# Editing a minibinder against a DUF433 domain-containing protein

Target, a DUF433 domain-containing protein from the Terrabacteria group: MPLPWIEKSQPEWNFLVSRPHKWRKQLYIKGTKIPASTVWSGTRTNKLTPEEAAENWDIPLKAVLEAIKYCEQNRDLLKMEALEERHLLEAAGIICEPEDSH

Starting minibinder, 75 residues: SRRRRIRQLRQMLNDLEKLIKTEREFAFGYYSASKDLIEDLIEELEEEEEEEEEDVREIKRLKKMLERNRKKLSQ

The two are predicted to dock like this:
């Protein structure tokens, strides 16, 4: 079987694509490995206009607009995936103190 | 370019510092995305036969910023 494309187009999104991942199912900015939620969160925390966010990540303005719309439509998915990422980081944090080399 | 990627990652890590304080629950995903991108950059640099000293220094700085943010998330 041929390998699938790294990016898979979505019919309703011109600038968002899916990418293979073990557990993250949210869409990514087309042509990048940046999840839509990263753009959404960074834009809000810095209080950027969509135009400023486009410059910040070097992506089209329309990609920013789609990322914001997508994330607002999919808040439950984003919360579930953020929780999964938290669990993984907490497990790694416990491991970060497995050996005291003092 | 690699220099552009480093600039973007540095900005992402600065944003993460703010996000930890304002929307901590989403900061975990932001951290993970930043980590993945930095790991990709490191892997690419390690595959090169000649490494520029400036790139190595900047990547070390990114790794320190990433670790600092990880510790803030773990508190």
């Amino acid at each position: 079987m041929p390998l699938p494309w790294i990016e898979k187009s979505q019919p309703e999104w011109n600038f968002l694509v899916s990418r293979p991942h073990k557990w993250r199912k949210q869409l990514y900015i087309k042509g990048t490995k940046i999840p839509a939620s990263t753009v959404w969160s960074g834009t809000r925390t810095n209080k950027l206009t969509p135009e400023e966010a486009a410059e910040n990540w070097d992506i089209p303005l329309k990609a920013v607009l789609e990322a914001i719309k997508y994330c607002e439509q999919n808040r439950d998915l984003l919360k579930m995936e953020a929780l999964e990422e938290r669990h993984l980081l907490e497990a790694a944090g416990i491991i970060c103190e497995p050996e005291d080399s003092h | 370019s690699r220099r552009r990627r480093i600039r973007q990652l540095r900005q992402m890590l600065n944003d993460l510092e703010k996000l930890i304080k304002t929307e901590r629950e989403f900061a975990f995903g932001y951290y993970s995305a930043s980590k993945d991108l930095i790991e990709d950059l490191i892997e690419e640099l390690e595959e090169e036969e000649e490494e520029e000293e400036e790139d190595v220094r900047e990547i070390k700085r990114l790794k320190k910023m990433l670790e600092r943010n990880r510790k803030k998330l773990s508190q």

The site combined hydrophobic target residues such as P35, W40, L78 and L89 with polar and charged ones, including R24, K33, N46, D58 and E85. The starting binder met it mainly through helices 1 and 2. All structures and binding outcomes described here were computed, not measured. Each variant was built on and compared with the parent, the best design up to that point.

## R4L

R4L left predicted binding about the same, and the parent stayed. In helix 1, binder R4 had formed a salt bridge with target D58, whereas leucine simply rested against that residue. The charge pair appeared dispensable.

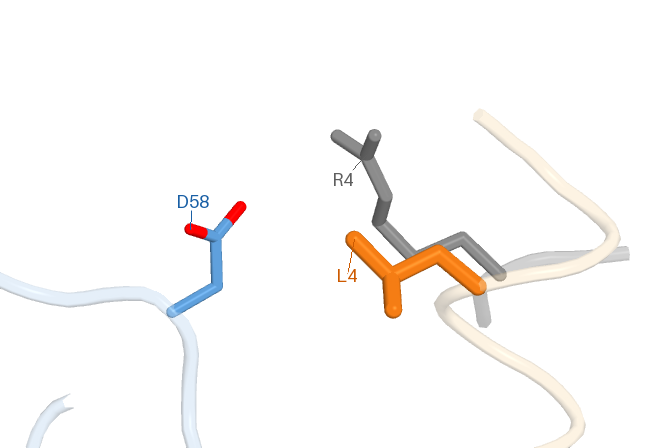
R4L beside target D58, with the old side chain gray, the new one orange and the target residue blue. Throughout, dashed lines are the polar contacts of just the one model drawn; the discussion ignores those that don't recur across predictions.

## S32G

With S32G, the modelled interaction got stronger, and this variant became the parent. The helix 2 serine had hydrogen-bonded to target R24 and E85, which glycine only grazed. Losing hydrogen bonds does not explain a gain, though removing the side chain may have eased a close approach.

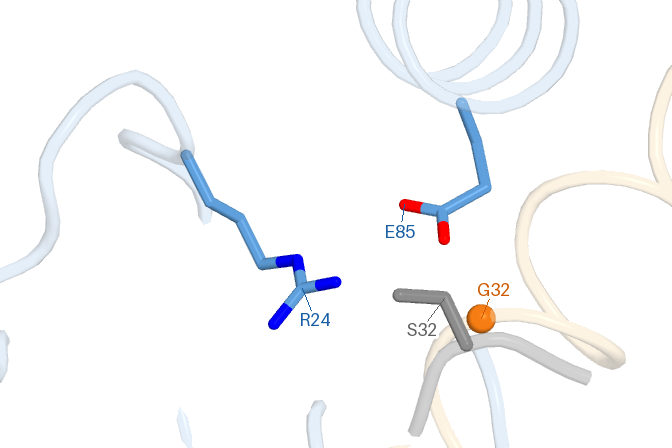
S32G with target R24 and E85.

## G32S/A33S/E51L

Computed binding held level with G32S/A33S/E51L, which was not kept. Restored binder S32 hydrogen-bonded to target E85, and position 33 exchanged packing against target P35 for a hydrogen bond to T38. Binder loop position 51 made no lasting contact either way. Elsewhere, the binder gained contacts with target I94 and I95 but lost its salt bridge to R24, so gains and losses may have cancelled.

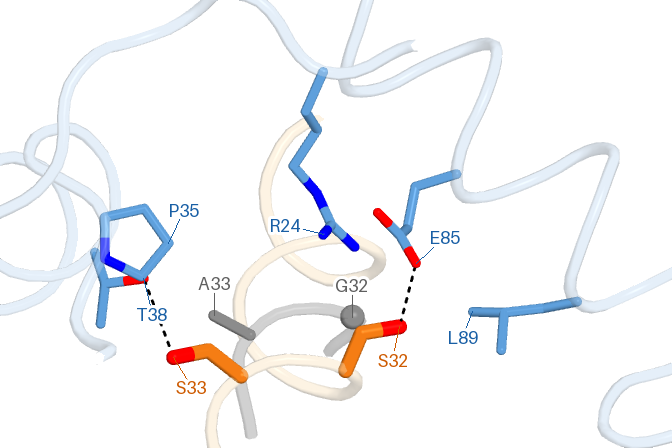
G32S and A33S among target R24, P35, T38 and E85.

## D15N/E25D

Predicted binding was weaker for D15N/E25D, and both edits were dropped. In helix 1, position 15 traded its hydrogen bond to target N46 for bonds to S41 and T45. In helix 2, the shorter aspartate lost the salt bridge that binder E25 had made with target K79. That loss was a plausible cause, but the edits were not separated.

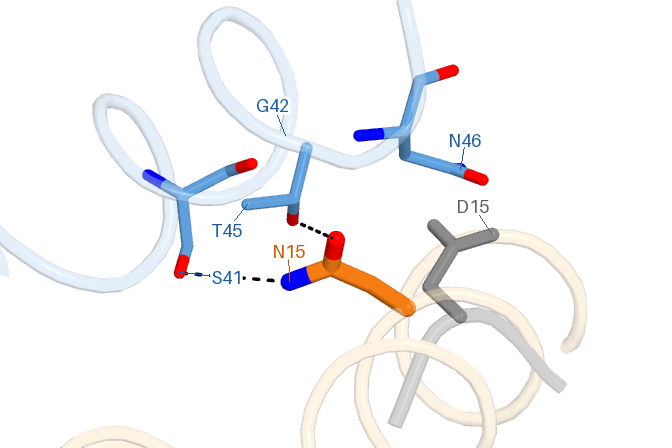
D15N near target S41, T45 and N46.

## F26S

F26S sent computed binding down and was discarded. The helix 2 phenylalanine had nestled against target W40, L78 and K79, while serine merely brushed target S41. This largely hydrophobic patch probably needed the broad nonpolar surface of the ring.

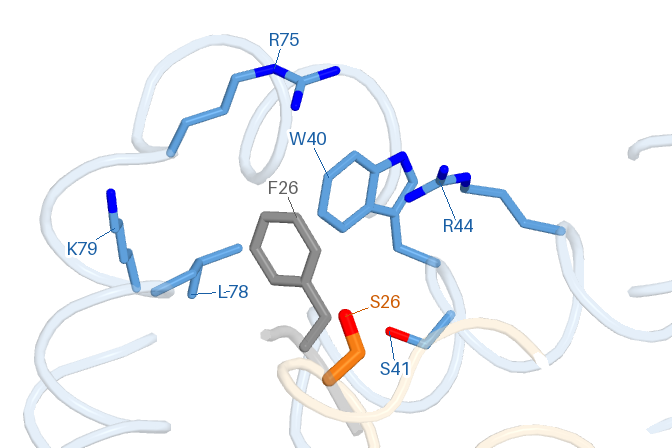
F26S with target W40, S41, L78 and K79.

## D36L

The modelled interaction got weaker with D36L, so the parent stood. Binder D36 in helix 2 had formed a salt bridge with target R24. Leucine, unable to pair with a charge, made only glancing contact with target K33 and apparently offered too little in return.

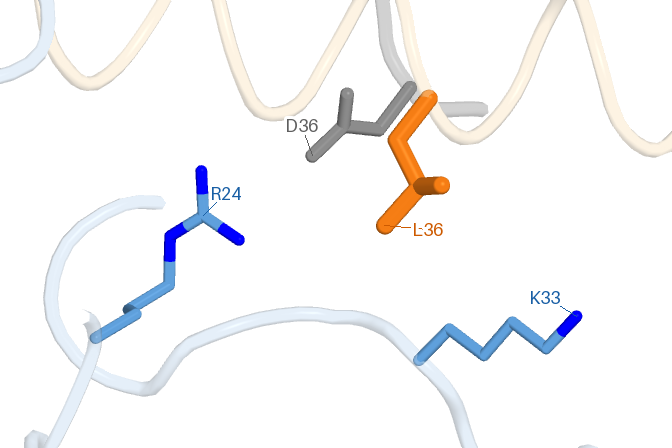
D36L beside target R24 and K33.

## R4I/L73M

R4I/L73M gave weaker predicted binding and was set aside. Binder I4 lost the salt bridge to target D58 and found no steady replacement. In helix 3, methionine scarcely reached target L89, against which leucine had packed. Since R4L had been tolerated, lost packing at either position seemed a likelier cause than lost charge.

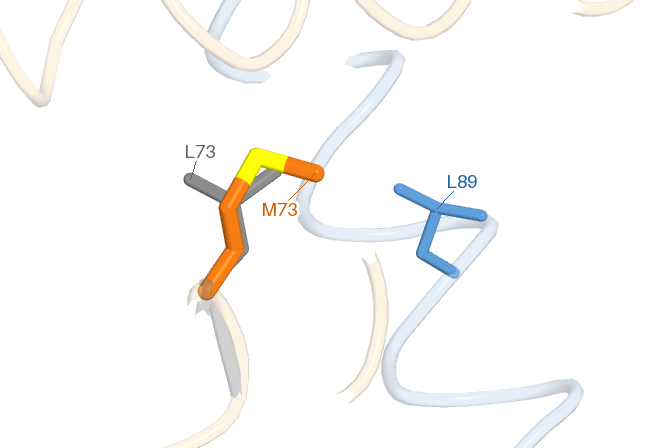
L73M next to target L89.

## G29Y/L73Y

Computed binding went far down with G29Y/L73Y, which was not carried forward. Binder G29 in helix 2 had lightly touched target A82 and E85. Tyrosine instead reached target W40, L78 and K79, the patch used by binder F26, while binder Y73 made only faint contacts around target L89. The binder shifted, and its F26 lost target L78, suggesting that the rings at 26 and 29 competed for space.

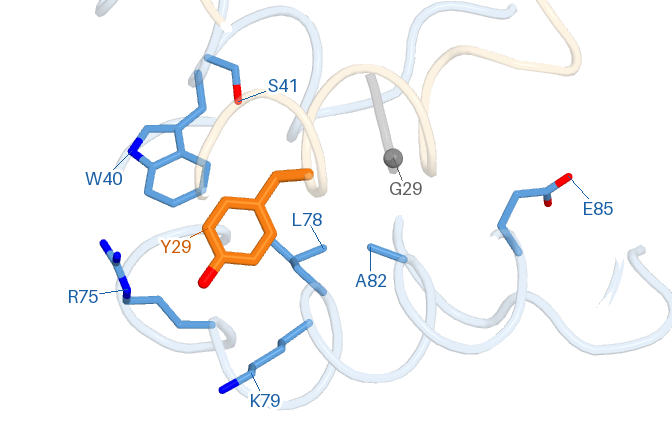
G29Y among target W40, L78, K79, A82 and E85.

## Q8E

After Q8E, predicted binding was weaker, and glutamine was retained. Binder Q8 in helix 1 had hydrogen-bonded to the backbone of target N56, whereas glutamate only skimmed target I34, N56, W57 and D58. Glutamate lacks the amide hydrogen-bond donor, and its charge may also have been unwelcome near target D58.

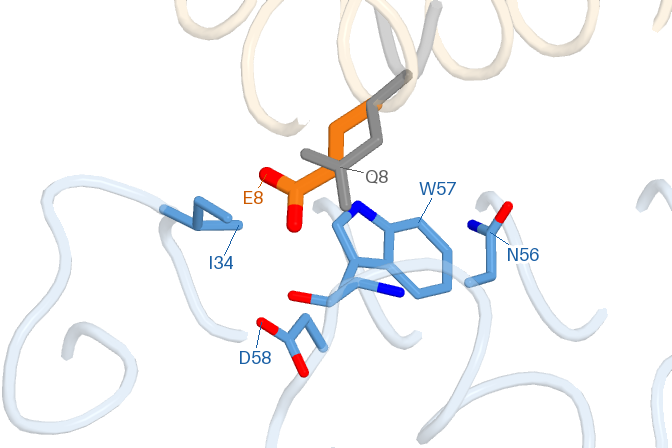
Q8E with target I34, N56, W57 and D58.

## N14K/T22K/Y31F

N14K/T22K/Y31F made little difference to the modelled interaction and was not adopted. In helix 1, position 14 still had no stable contact, while K22 gained a hydrogen bond to the backbone of target T45. In helix 2, phenylalanine lay against target L89 as tyrosine had, suggesting that the hydroxyl mattered little.

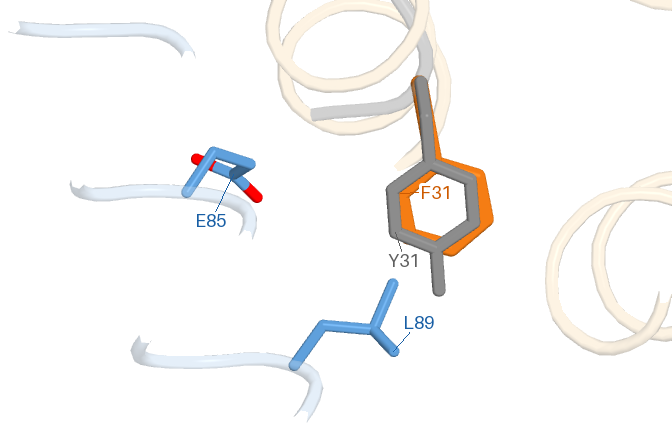
Y31F beside target E85 and L89.

## F26H/A33F

Predicted binding was much weaker with F26H/A33F, and the parent remained. Binder H26 gave up target W40, L78 and K79 for a slight touch on R44. Binder F33 spread beyond target P35 to Q26, S37, E81 and A82, while binder L19, Y30 and L37 each lost a contact. Both the vacated patch and the added bulk may have contributed.

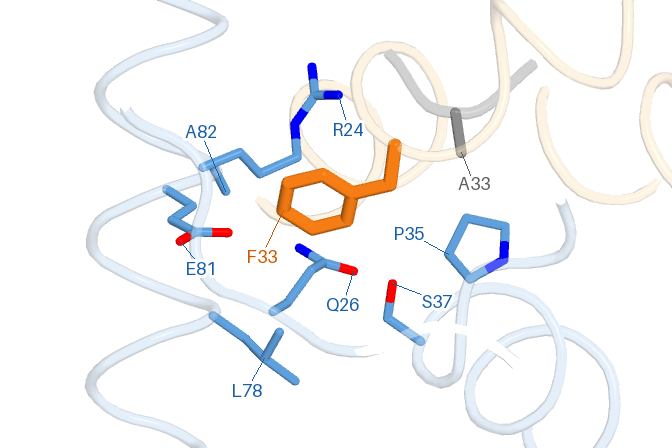
A33F among target Q26, P35, S37, E81 and A82.

## E23D/Y30F/L37G

E23D/Y30F/L37G left computed binding essentially unchanged and was not kept. Shortening binder loop residue 23 removed its salt bridge to target R44. In helix 2, F30 still covered target T38 and S41, while G37 gave up most of leucine's contact with target K33. The binder settled differently, and new helix 1 contacts with target I34, W57 and D58 may have compensated.

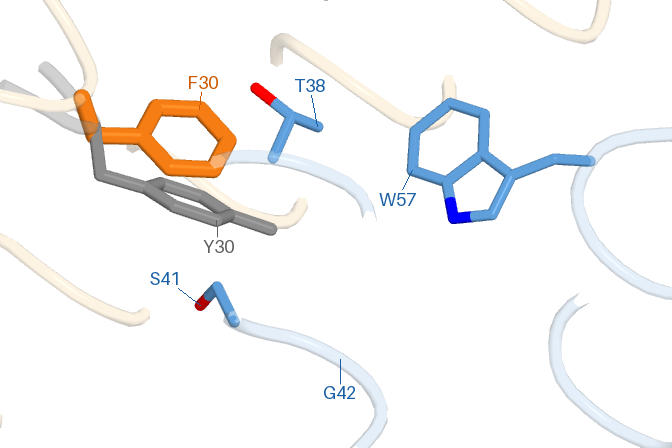
Y30F with target T38, S41, G42 and W57.

## L19I

The modelled interaction was about as strong with L19I, so leucine stayed. Both helix 1 side chains sat against target S41, and isoleucine also reached T45, while binder Y30 lost touch with target G42. Either aliphatic shape seemed to fit.

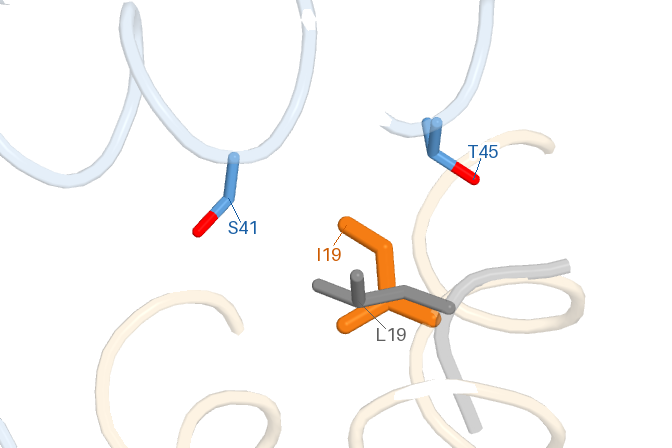
L19I beside target S41 and T45.

## Y31V/G32K

Y31V/G32K made the modelled interaction far weaker and was rejected. Valine lost the ring's packing against target L89. Lysine lay against target E85 but brought a positive charge close to target R24, whose salt bridge with binder D36 disappeared. Repulsion and lost packing were both plausible causes.

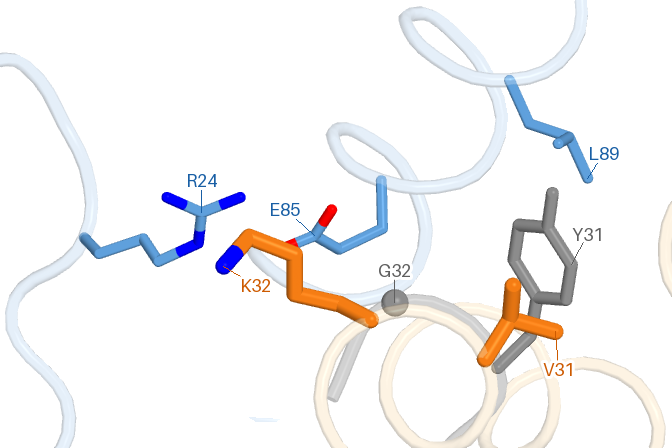
Y31V and G32K near target R24, E85 and L89.

## F28Y/G29P/Y30V

Computed binding went up with F28Y/G29P/Y30V, which became the parent. Binder Y28 kept the contacts with target E85 and R86 and reached L89 in place of A82. Proline packed against target A82 and E85, which glycine had hardly touched. Valine retained target T38 but released S41 and G42. Helix 1 also gained contacts with target D58 and I34. Proline may have filled a small gap and stiffened the early part of helix 2, but no edit could be credited alone.

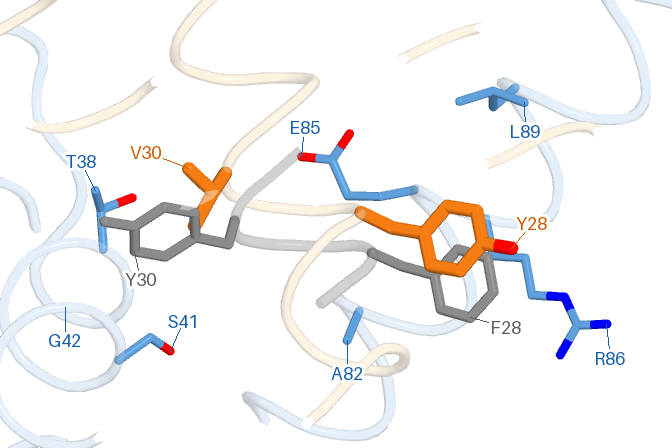
F28Y and Y30V with target T38, S41, E85, R86 and L89.

## D15N/D36E

Predicted binding was stronger with D15N/D36E, and both edits were kept. Binder N15 preserved the hydrogen bond to target N46 but no longer packed against G42. The longer binder E36 held the salt bridge to target R24 and added a hydrogen bond to target H21, despite approaching the like charge of target E85. Its reach may have helped. Because D15N had also appeared in a variant with weaker predicted binding, on another parent and with another partner edit, its own effect remained unresolved.

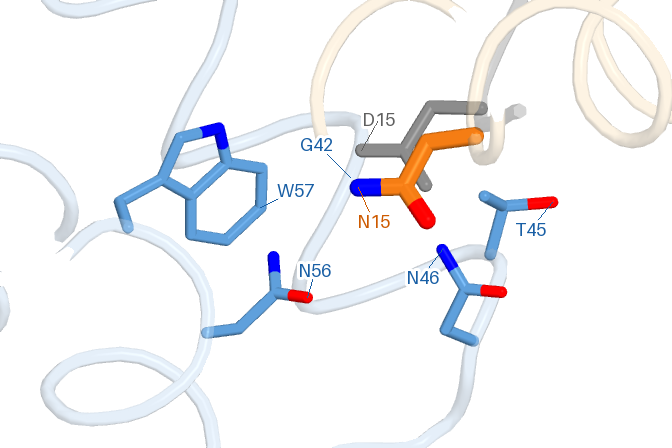
D15N near target G42, T45 and N46.

## The final design

The best design carried D15N/F28Y/G29P/Y30V/S32G/D36E. Its predicted binding was far stronger than that of the starting design, and its interface was modelled with confidence.

Final sequence: SRRRRIRQLRQMLNNLEKLIKTEREFAYPVYGASKELIEDLIEELEEEEEEEEEDVREIKRLKKMLERNRKKLSQ

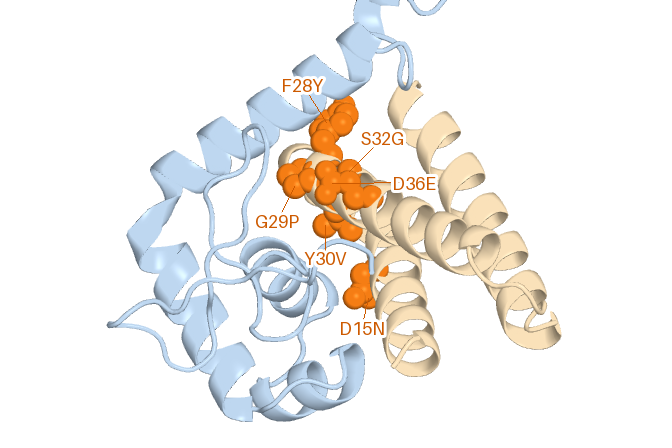
The final complex, with the target pale blue, the binder pale orange and side chains that differ from the start as orange spheres.

## What this target wants from a binder

The predictions favored aromatic side chains along binder helix 2: F26 on target W40 and L78, a ring at 28 along target E85, R86 and L89, and tyrosine or phenylalanine at 31 against target L89. Around them, they favored the compact binder residues P29, V30, G32 and A33, although a ring also fitted at 30.

Among polar contacts, they favored an acid at binder position 36 facing target R24, glutamine at 8 for the target backbone around N56 to D58, and a hydrogen-bonding residue at 15 for target N46. Binder positions 4 and 19 each tolerated a substitution.

The clearest changes to avoid were a small polar residue at 26, an acid at 8 and loss of the acid at 36, each of which weakened predicted binding alone. Large rings at 29 or 33, lysine at 32, valine at 31, a shorter acid at 25 and replacements for binder L73 were also disfavored, though only tested in combination with other edits.